Designing a minibinder against a DUF2255 family protein

The starting design is a 69-residue minibinder that meets its target, a DUF2255 family protein from Actinomycetes, with its first two helices and the neighbouring loops. All effects described here are judged from the interfaces of computed structures, and none has been measured.

Target sequence: MTDWNEADLNRIGAAEELDLESERGDGTLRAPVTMWVVRAGDRLYVRSVKGTDGPWYRGTRSRHQGRVRAGGVRADVTFHDAAPNEYADVDAAYRTKYGRYPSIVEHVLTEQARASTLRLEPR

Starting binder sequence: SKKDIYKEVKWFVKFKEFDNLDSALDGILEYLKKYGTKEDAEKIKKLLKNDKTPEAKKLKDAAEEILKR

Here is the predicted structure of the unmutated complex.
Amino acid sequence: MTDWNEADLNRIGAAEELDLESERGDGTLRAPVTMWVVRAGDRLYVRSVKGTDGPWYRGTRSRHQGRVRAGGVRADVTFHDAAPNEYADVDAAYRTKYGRYPSIVEHVLTEQARASTLRLEPR
Amino acid sequence: SKKDIYKEVKWFVKFKEFDNLDSALDGILEYLKKYGTKEDAEKIKKLLKNDKTPEAKKLKDAAEEILKR
């Protein structure tokens, strides 16, 4: 397991947007998809509003690897399914960072969205 | 923290392209109707000037109603 260095953690965690590129089965990158990103502790997380049926989430299933860009940082990552016991901290991070957008943030706090919670591990 | 309805519309439009937020549209319209200013309405019309989607039309119509107040 590789930890984020503090500078990258700060920059990505503070960024309003993250671009995610999942790897296809042959290792080539899919086109970037823009989404929200949150920091909880020393970890970074993303969710799909569509949950595990979301097109970009399904894209991560091919290799569980890809690339992210946020806050001026580009990083190759592994996508790990978060455990349900992490969901409450991730929920709180979304409320803190994006609570100004209540009509949208509520859609990343559903059970459906929670099921798509991915932890980003730098590789 | 204070609601930012214009920024919410920007996020809705952005996510619509990648992670479809159609279910959020009704909530956004409700907040725009209740809390939207004429300044918000002008910004929304400008943002969506060239967007021909049905969702954008609903948002532009709501902005026009605000401007007629």

Near the binder's N-terminus, D4 pairs with target R100. Along helix 1, K7 and K14 form salt bridges with target E16 and E17, E8 hydrogen-bonds to target S103 and I104, and W11 lies against target W36 and Y101. The next loop brings F15 to target W36 and D19 to target S48 and V49, while helix 2 runs past target P102, S103 and H107. Each new design is compared with the parent, the best design so far. Mutations are always in the binder, and target residues are marked as such.

Design 1. D19N/A24D removes one negative charge and adds another. D19 hydrogen-bonds to target S48 and the backbone of target V49, and A24 rests against target H107. The design is a poorer predicted binder, and the parent stays. The model cannot place it reliably, so its contacts are unknown. Asparagine may accept hydrogen bonds less well, or aspartate may fit badly where a methyl group sat.

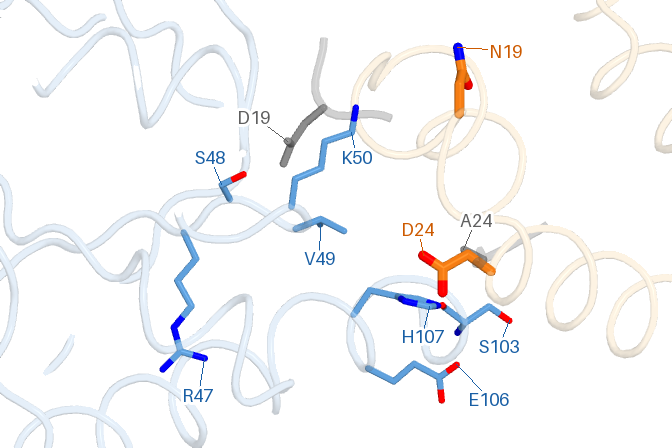
D19N/A24D laid onto the parent's pose near target S48, V49 and H107, with old side chains gray, new ones orange and target residues blue. Here and below, any dashes link polar atoms that lie close in one sampled model; the discussion ignores those that don't recur across predictions.

Design 2. In K7Q/F15A, the lysine being replaced pairs with target E16 and leans on target Y101, while the phenylalanine touches target M35, W36 and I104. The pair is predicted to be severely damaging. No dependable binding mode emerges, plausibly because glutamine cannot form a salt bridge and alanine covers little of the hydrophobic patch.

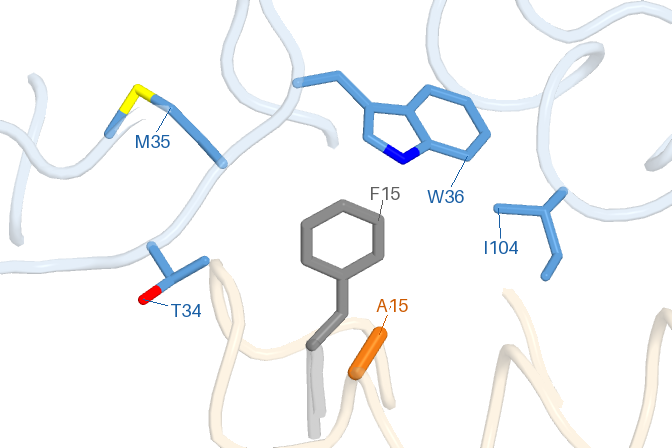
F15A beside target T34, M35, W36 and I104.

Design 3. F18Y/D51M alters F18, which touches target V33, and D51, which has no consistent contact. This is a better predicted binder and becomes the parent. Y18 now lies against target V49 and I104, and binder E17 reaches target V49, hydrogen-bonding to its backbone. F15 trades target I104 for T34, K14 leaves target T34, and D19 loses its bond to target S48. Since M51 makes no lasting contact either, rearrangement of the loop around Y18 is the likelier explanation, though neither mutation is tested alone.

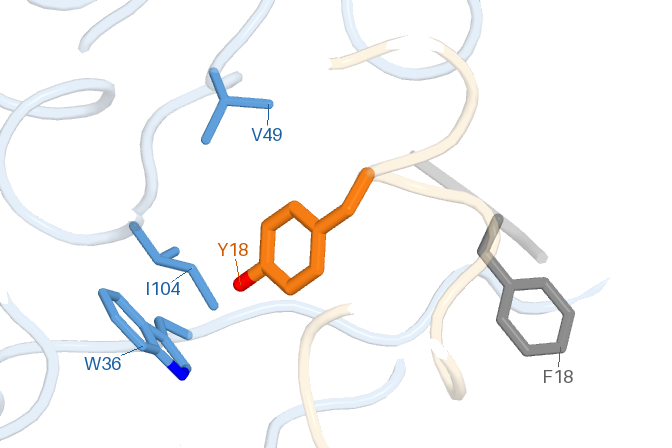
F18Y near target W36, V49 and I104, with the old binder laid onto the new pose.

Design 4. K7M/E8D/I28K changes both helices. K7 pairs with target E16, E8 hydrogen-bonds to the backbone of target S103 and I104, and I28 only grazes target S103. Together the mutations are expected to hurt greatly, and the complex cannot be modelled with confidence. Methionine lacks the charge for the salt bridge, and aspartate, one carbon shorter than glutamate, may fall short of the target backbone.

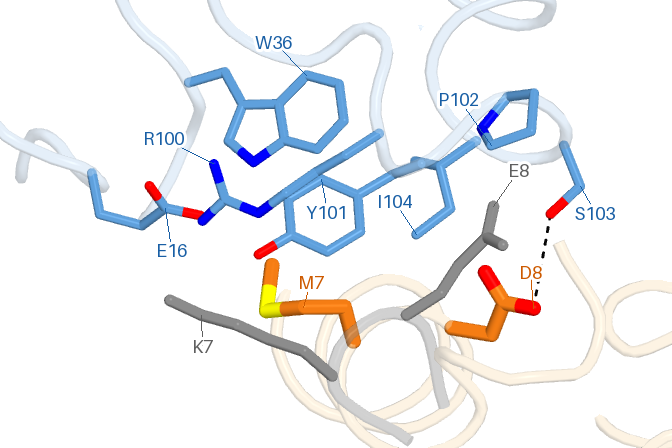
E8D and K7M with target E16, Y101, S103 and I104.

Design 5. K7S/E8R/F15D replaces the same K7 and E8, with their bonds to target E16, S103 and I104, along with F15, now resting on target T34. The result is a much poorer predicted binder, with no trustworthy placement. Each mutation offers a possible cause: serine is short and neutral, arginine cannot accept hydrogen bonds as a carboxylate does, and aspartate puts a charge where a nonpolar ring was.

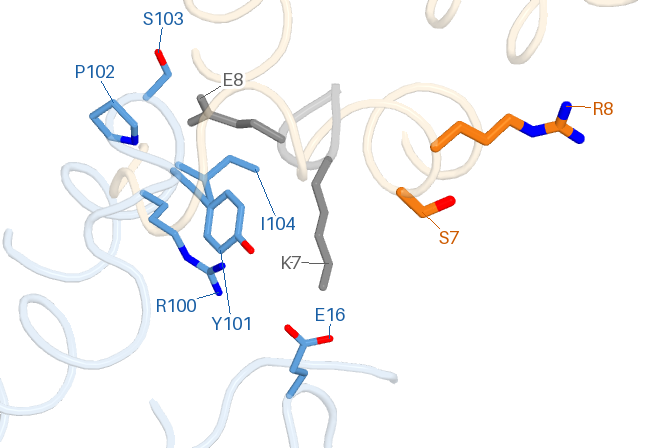
E8R and K7S laid onto the parent's pose near target E16, Y101, S103 and I104.

Design 6. K2F/D4Y/A24V makes three positions more hydrophobic. K2 brushes target R100, D4 shares a backbone hydrogen bond with that arginine and touches target Y101, and A24 lightly meets target S103 and H107. The combination is predicted to be very harmful. Its position on the target is uncertain. A backbone bond needs no particular side chain, but two new rings could disturb the segment that makes it, and valine could crowd helix 2.

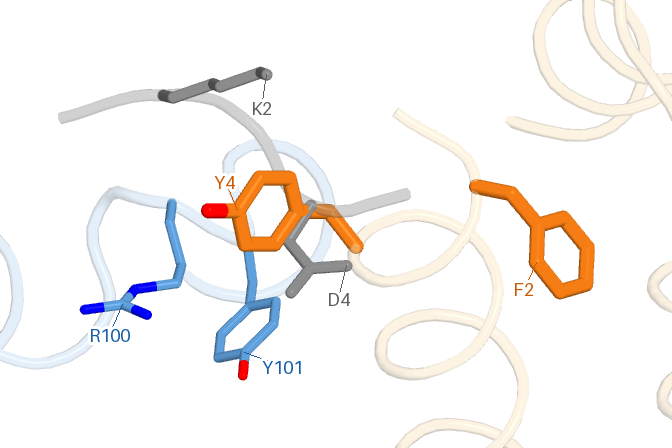
D4Y and K2F next to target R100 and Y101.

Design 7. K7A/F15R/L21D exchanges the lysine paired with target E16, the phenylalanine on target T34 and the leucine against target H107. These mutations are predicted to be highly damaging, and no credible pose results. The design gives up a salt bridge while charging two nonpolar contact positions, and any of these could be responsible.

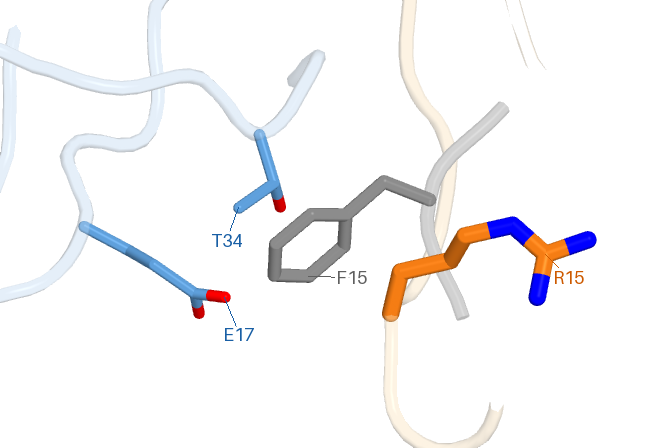
F15R near target E17 and T34.

Design 8. L21M/I28L/Y31R involves L21, which touches target H107, I28, which skims target S103, and Y31, which by now has no stable contact. The set is predicted to be advantageous and is carried forward. M21 keeps the contact with target H107, L28 settles against target S103, and R31 reaches target P102 and S103. Meanwhile K3 leaves target P102, and E8 loses some contact with target S103 and its bond to the backbone of target I104. A closer fit of helix 2 may outweigh these losses, but no single mutation can take the credit.

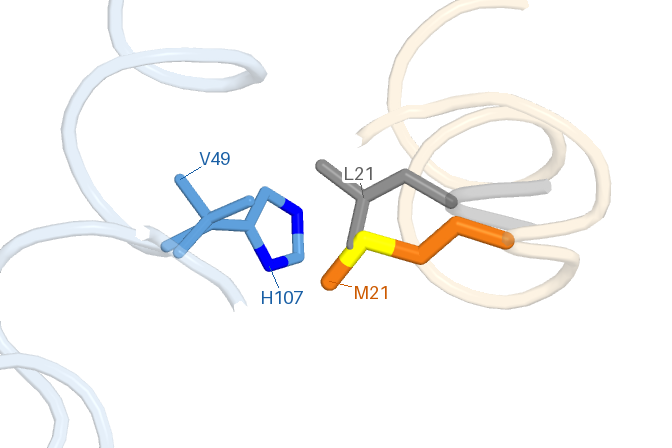
L21M alongside target V49 and H107.

Design 9. E8D/E17Q makes conservative changes to two binder glutamates. E8 hydrogen-bonds to the side chain and backbone of target S103. Binder E17 now bonds to target S48, W56 and the backbone of V49, and also touches target K50. This design is a far poorer predicted binder, and the model finds no convincing arrangement. One mutation keeps charge and the other keeps length, which suggests that at least one site needs both.

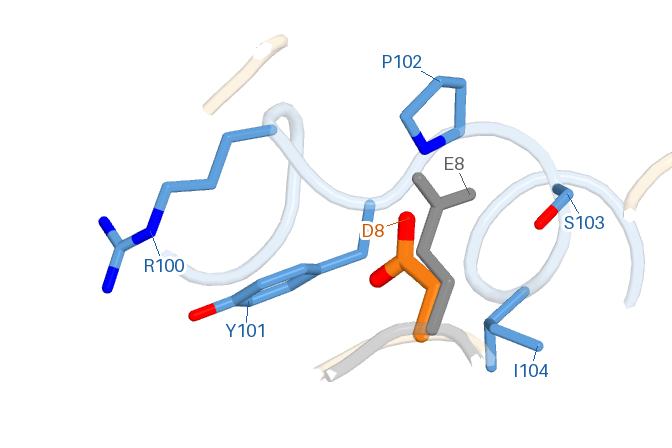
E8D laid onto the parent's pose beside target Y101, S103 and I104.

Design 10. E8V/E17Q/A24H again replaces the glutamates bonded to target S103 and to target S48, V49 and W56, together with the alanine against target H107. The mutations are expected to hurt badly, leaving the binding mode unresolved. Valine's side chain cannot hydrogen-bond, glutamine turns one accepting oxygen into a donor group, and histidine may be too large for position 24.

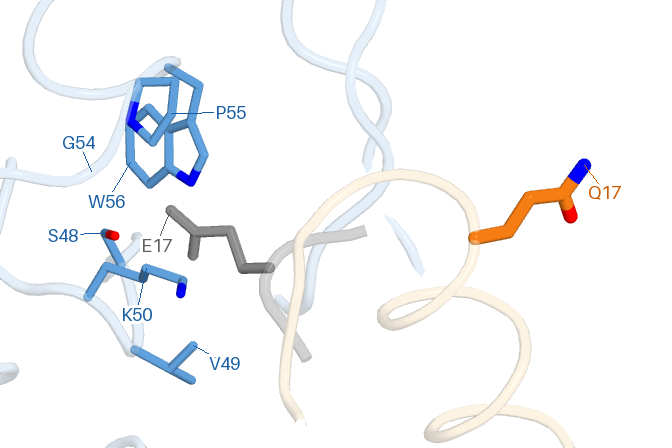
E17Q laid onto the parent's pose among target S48, V49, K50 and W56.

Design 11. K14R/F15V/D19S changes K14, which pairs with target E17 and touches target T34; F15, which covers target T34, M35 and W36; and D19, which just reaches target K50. The design is a much poorer predicted binder. R14 keeps the salt bridge but not the other packing, V15 only grazes target T34 and M35, S19 has no persistent contact, and L28 leaves target S103. Valine is probably too short to cover the patch, although the other mutations may contribute.

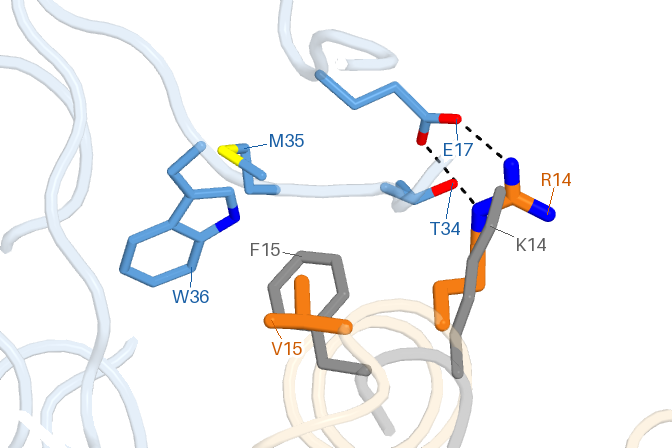
F15V and K14R with target E17, T34, M35 and W36.

Design 12. A24V/L28Y/R31K is confined to helix 2, where A24 meets target H107, L28 meets target S103 and R31 meets target P102 and S103. It is predicted to be strongly harmful. With no reliable structure the reason is conjecture, but larger side chains at 24 and 28 may push the helix away, and lysine may not reproduce arginine's fit.

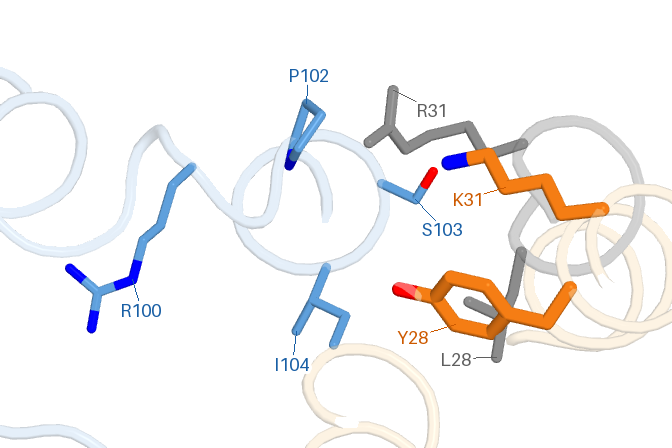
L28Y and R31K near target P102, S103 and I104.

Design 13. F12Y/R31Y adds a hydroxyl to F12, which lightly touches target I104, and restores tyrosine in place of R31, which lies on target P102 and S103. The pair is predicted to be very damaging. Both tyrosines keep their predecessors' contacts, while E8 gains packing against target S103 and L28 loses it. Such small shifts do not explain the outcome.

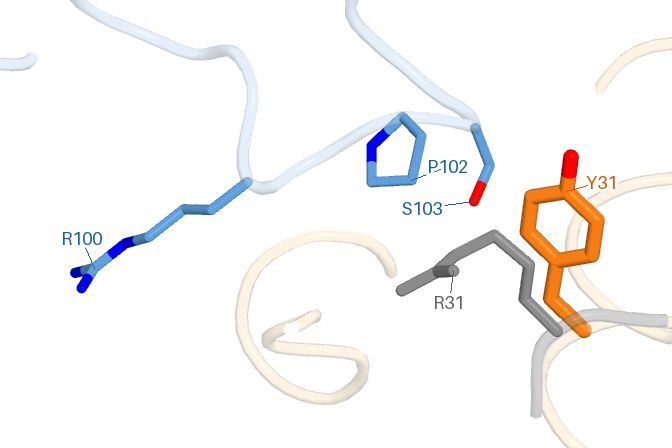
R31Y beside target R100, P102 and S103.

Design 14. K3S/F15L replaces K3, now without a regular contact, and F15, which spans target T34, M35 and W36. The design is a far better predicted binder and becomes the parent. L15 retains all three partners, S3 brushes target R100 and P102, and S1 gains a hydrogen bond to the backbone of target R100, though L28 loses its packing against target S103. Leucine has reach that valine lacks and may fit more easily than a ring. Removing a positive charge near target R100 may also let the N-terminus settle. The two effects cannot be separated.

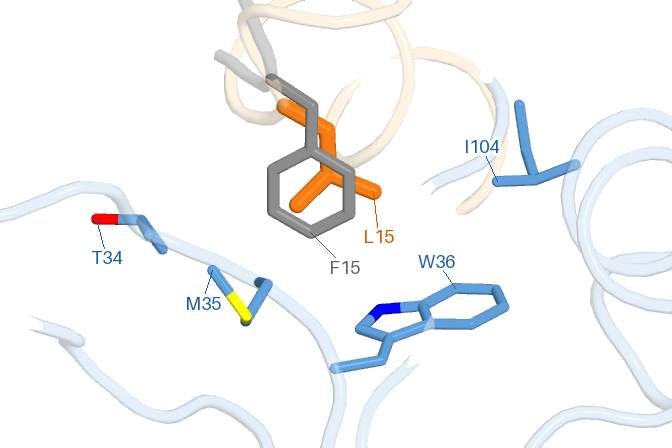
F15L against target T34, M35, W36 and I104.

Design 15. L15F/E17K/R31G alters L15 on target T34, M35 and W36, binder E17 with its bonds to target S48, V49 and W56, and R31 on target P102 and S103. These mutations are expected to hurt severely, and no pose can be trusted. Earlier parents dock with F15, so the likelier causes are the charge reversal beside target K50 and the glycine, which removes a side chain and tends to weaken a helix.

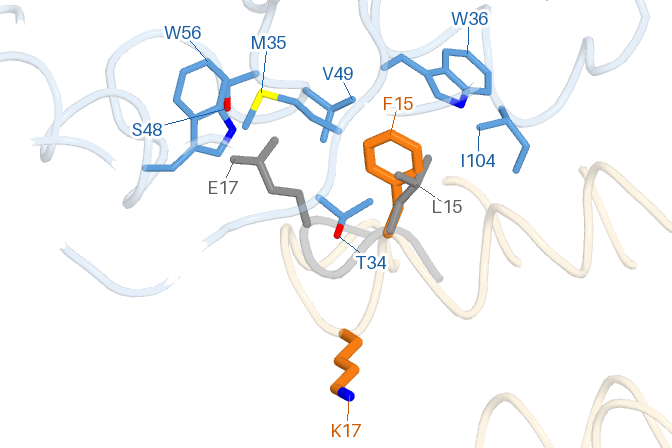
E17K and L15F laid onto the parent's pose near target W36, S48, V49 and W56.

Design 16. E8Y/E17N replaces the glutamate bonded to target S103 and the one bonded to target S48, V49 and W56. A far poorer predicted binder results, without a well-defined placement. Tyrosine is bulky and asparagine short, and both are neutral, so probably neither can recreate the original hydrogen bonds.

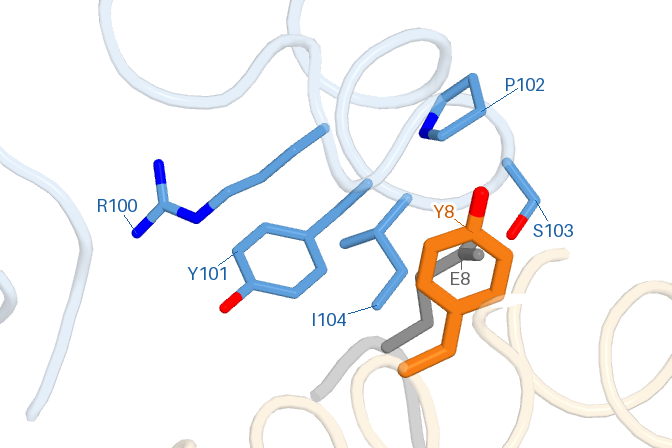
E8Y with target Y101, P102, S103 and I104.

Design 17. In F12N/E17R/L28V, the outgoing F12 rests against target I104, binder E17 bonds to target S48, V49 and W56, and L28 skims target S103. The combination is predicted to be highly harmful, and its contacts cannot be determined. Arginine offers donors where the target seems to want an acceptor, and asparagine gives up a hydrophobic surface.

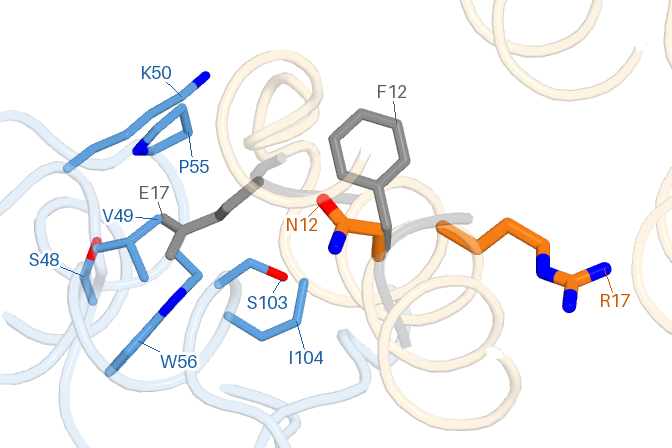
E17R and F12N laid onto the parent's pose near target S48, V49, W56 and I104.

Design 18. K2A/D4N/M21A changes K2, which grazes target R100; D4, which makes a salt bridge and a backbone hydrogen bond with target R100 and touches target Y101; and M21, which meets target H107. This is a poorer predicted binder, so the parent stands. N4 merely rests against target R100, and neither alanine holds a contact. S1 loses its hydrogen bond and binder E17 its packing against target V49, while L28 regains target S103. A looser N-terminus and the lost methionine contact probably share the cost.

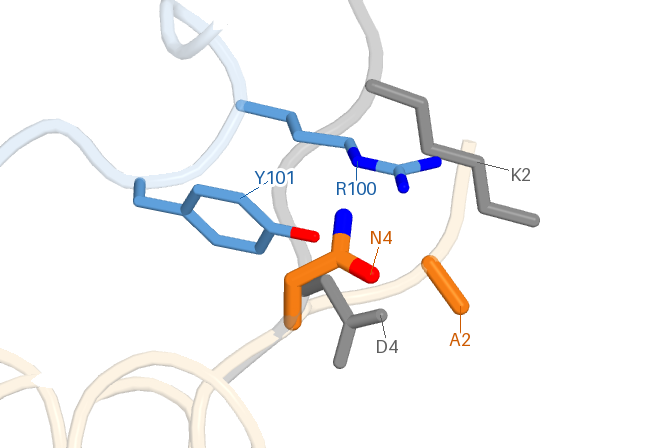
D4N and K2A beside target R100 and Y101.

The best overall is design 14, a far better predicted binder than the start, with a confidently modelled interface. It carries K3S/F15L/F18Y/L21M/I28L/Y31R/D51M.

Final binder sequence: SKSDIYKEVKWFVKLKEYDNMDSALDGLLERLKKYGTKEDAEKIKKLLKNMKTPEAKKLKDAAEEILKR

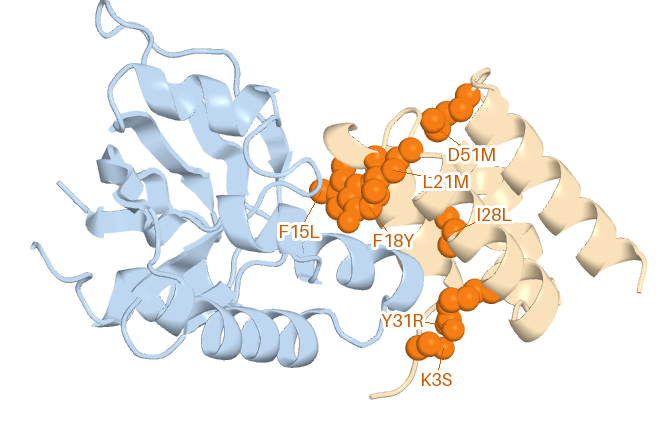
The whole final complex, with the target pale blue, the binder pale orange and side chains that differ from the start as orange spheres.

What does this target want from a binder? The predictions favor glutamate at binder positions 8 and 17, the first bonding to target S103 and the second to target S48, V49 and W56. They also favor aspartate at 4 for target R100, lysine at 7 for target E16, and a positive side chain at 14 for target E17. Mutations are always made in combination, so these preferences are inferences.

Between the polar anchors, the models favor hydrophobic cover. W11, never varied, lies across target W36, Y101 and I104, and F12 also meets target I104. Leucine at 15 covers target T34, M35 and W36, while tyrosine at 18 touches target V49, I104 and H107 and bonds to the backbone of target I104. M21 and a small A24 meet target H107, and R31 lies along target P102 and S103.

The predictions argue against shortening, neutralizing or reversing either glutamate, removing the charge at 4 or 7, putting a short or charged side chain at 15, and enlarging the side chain at 24.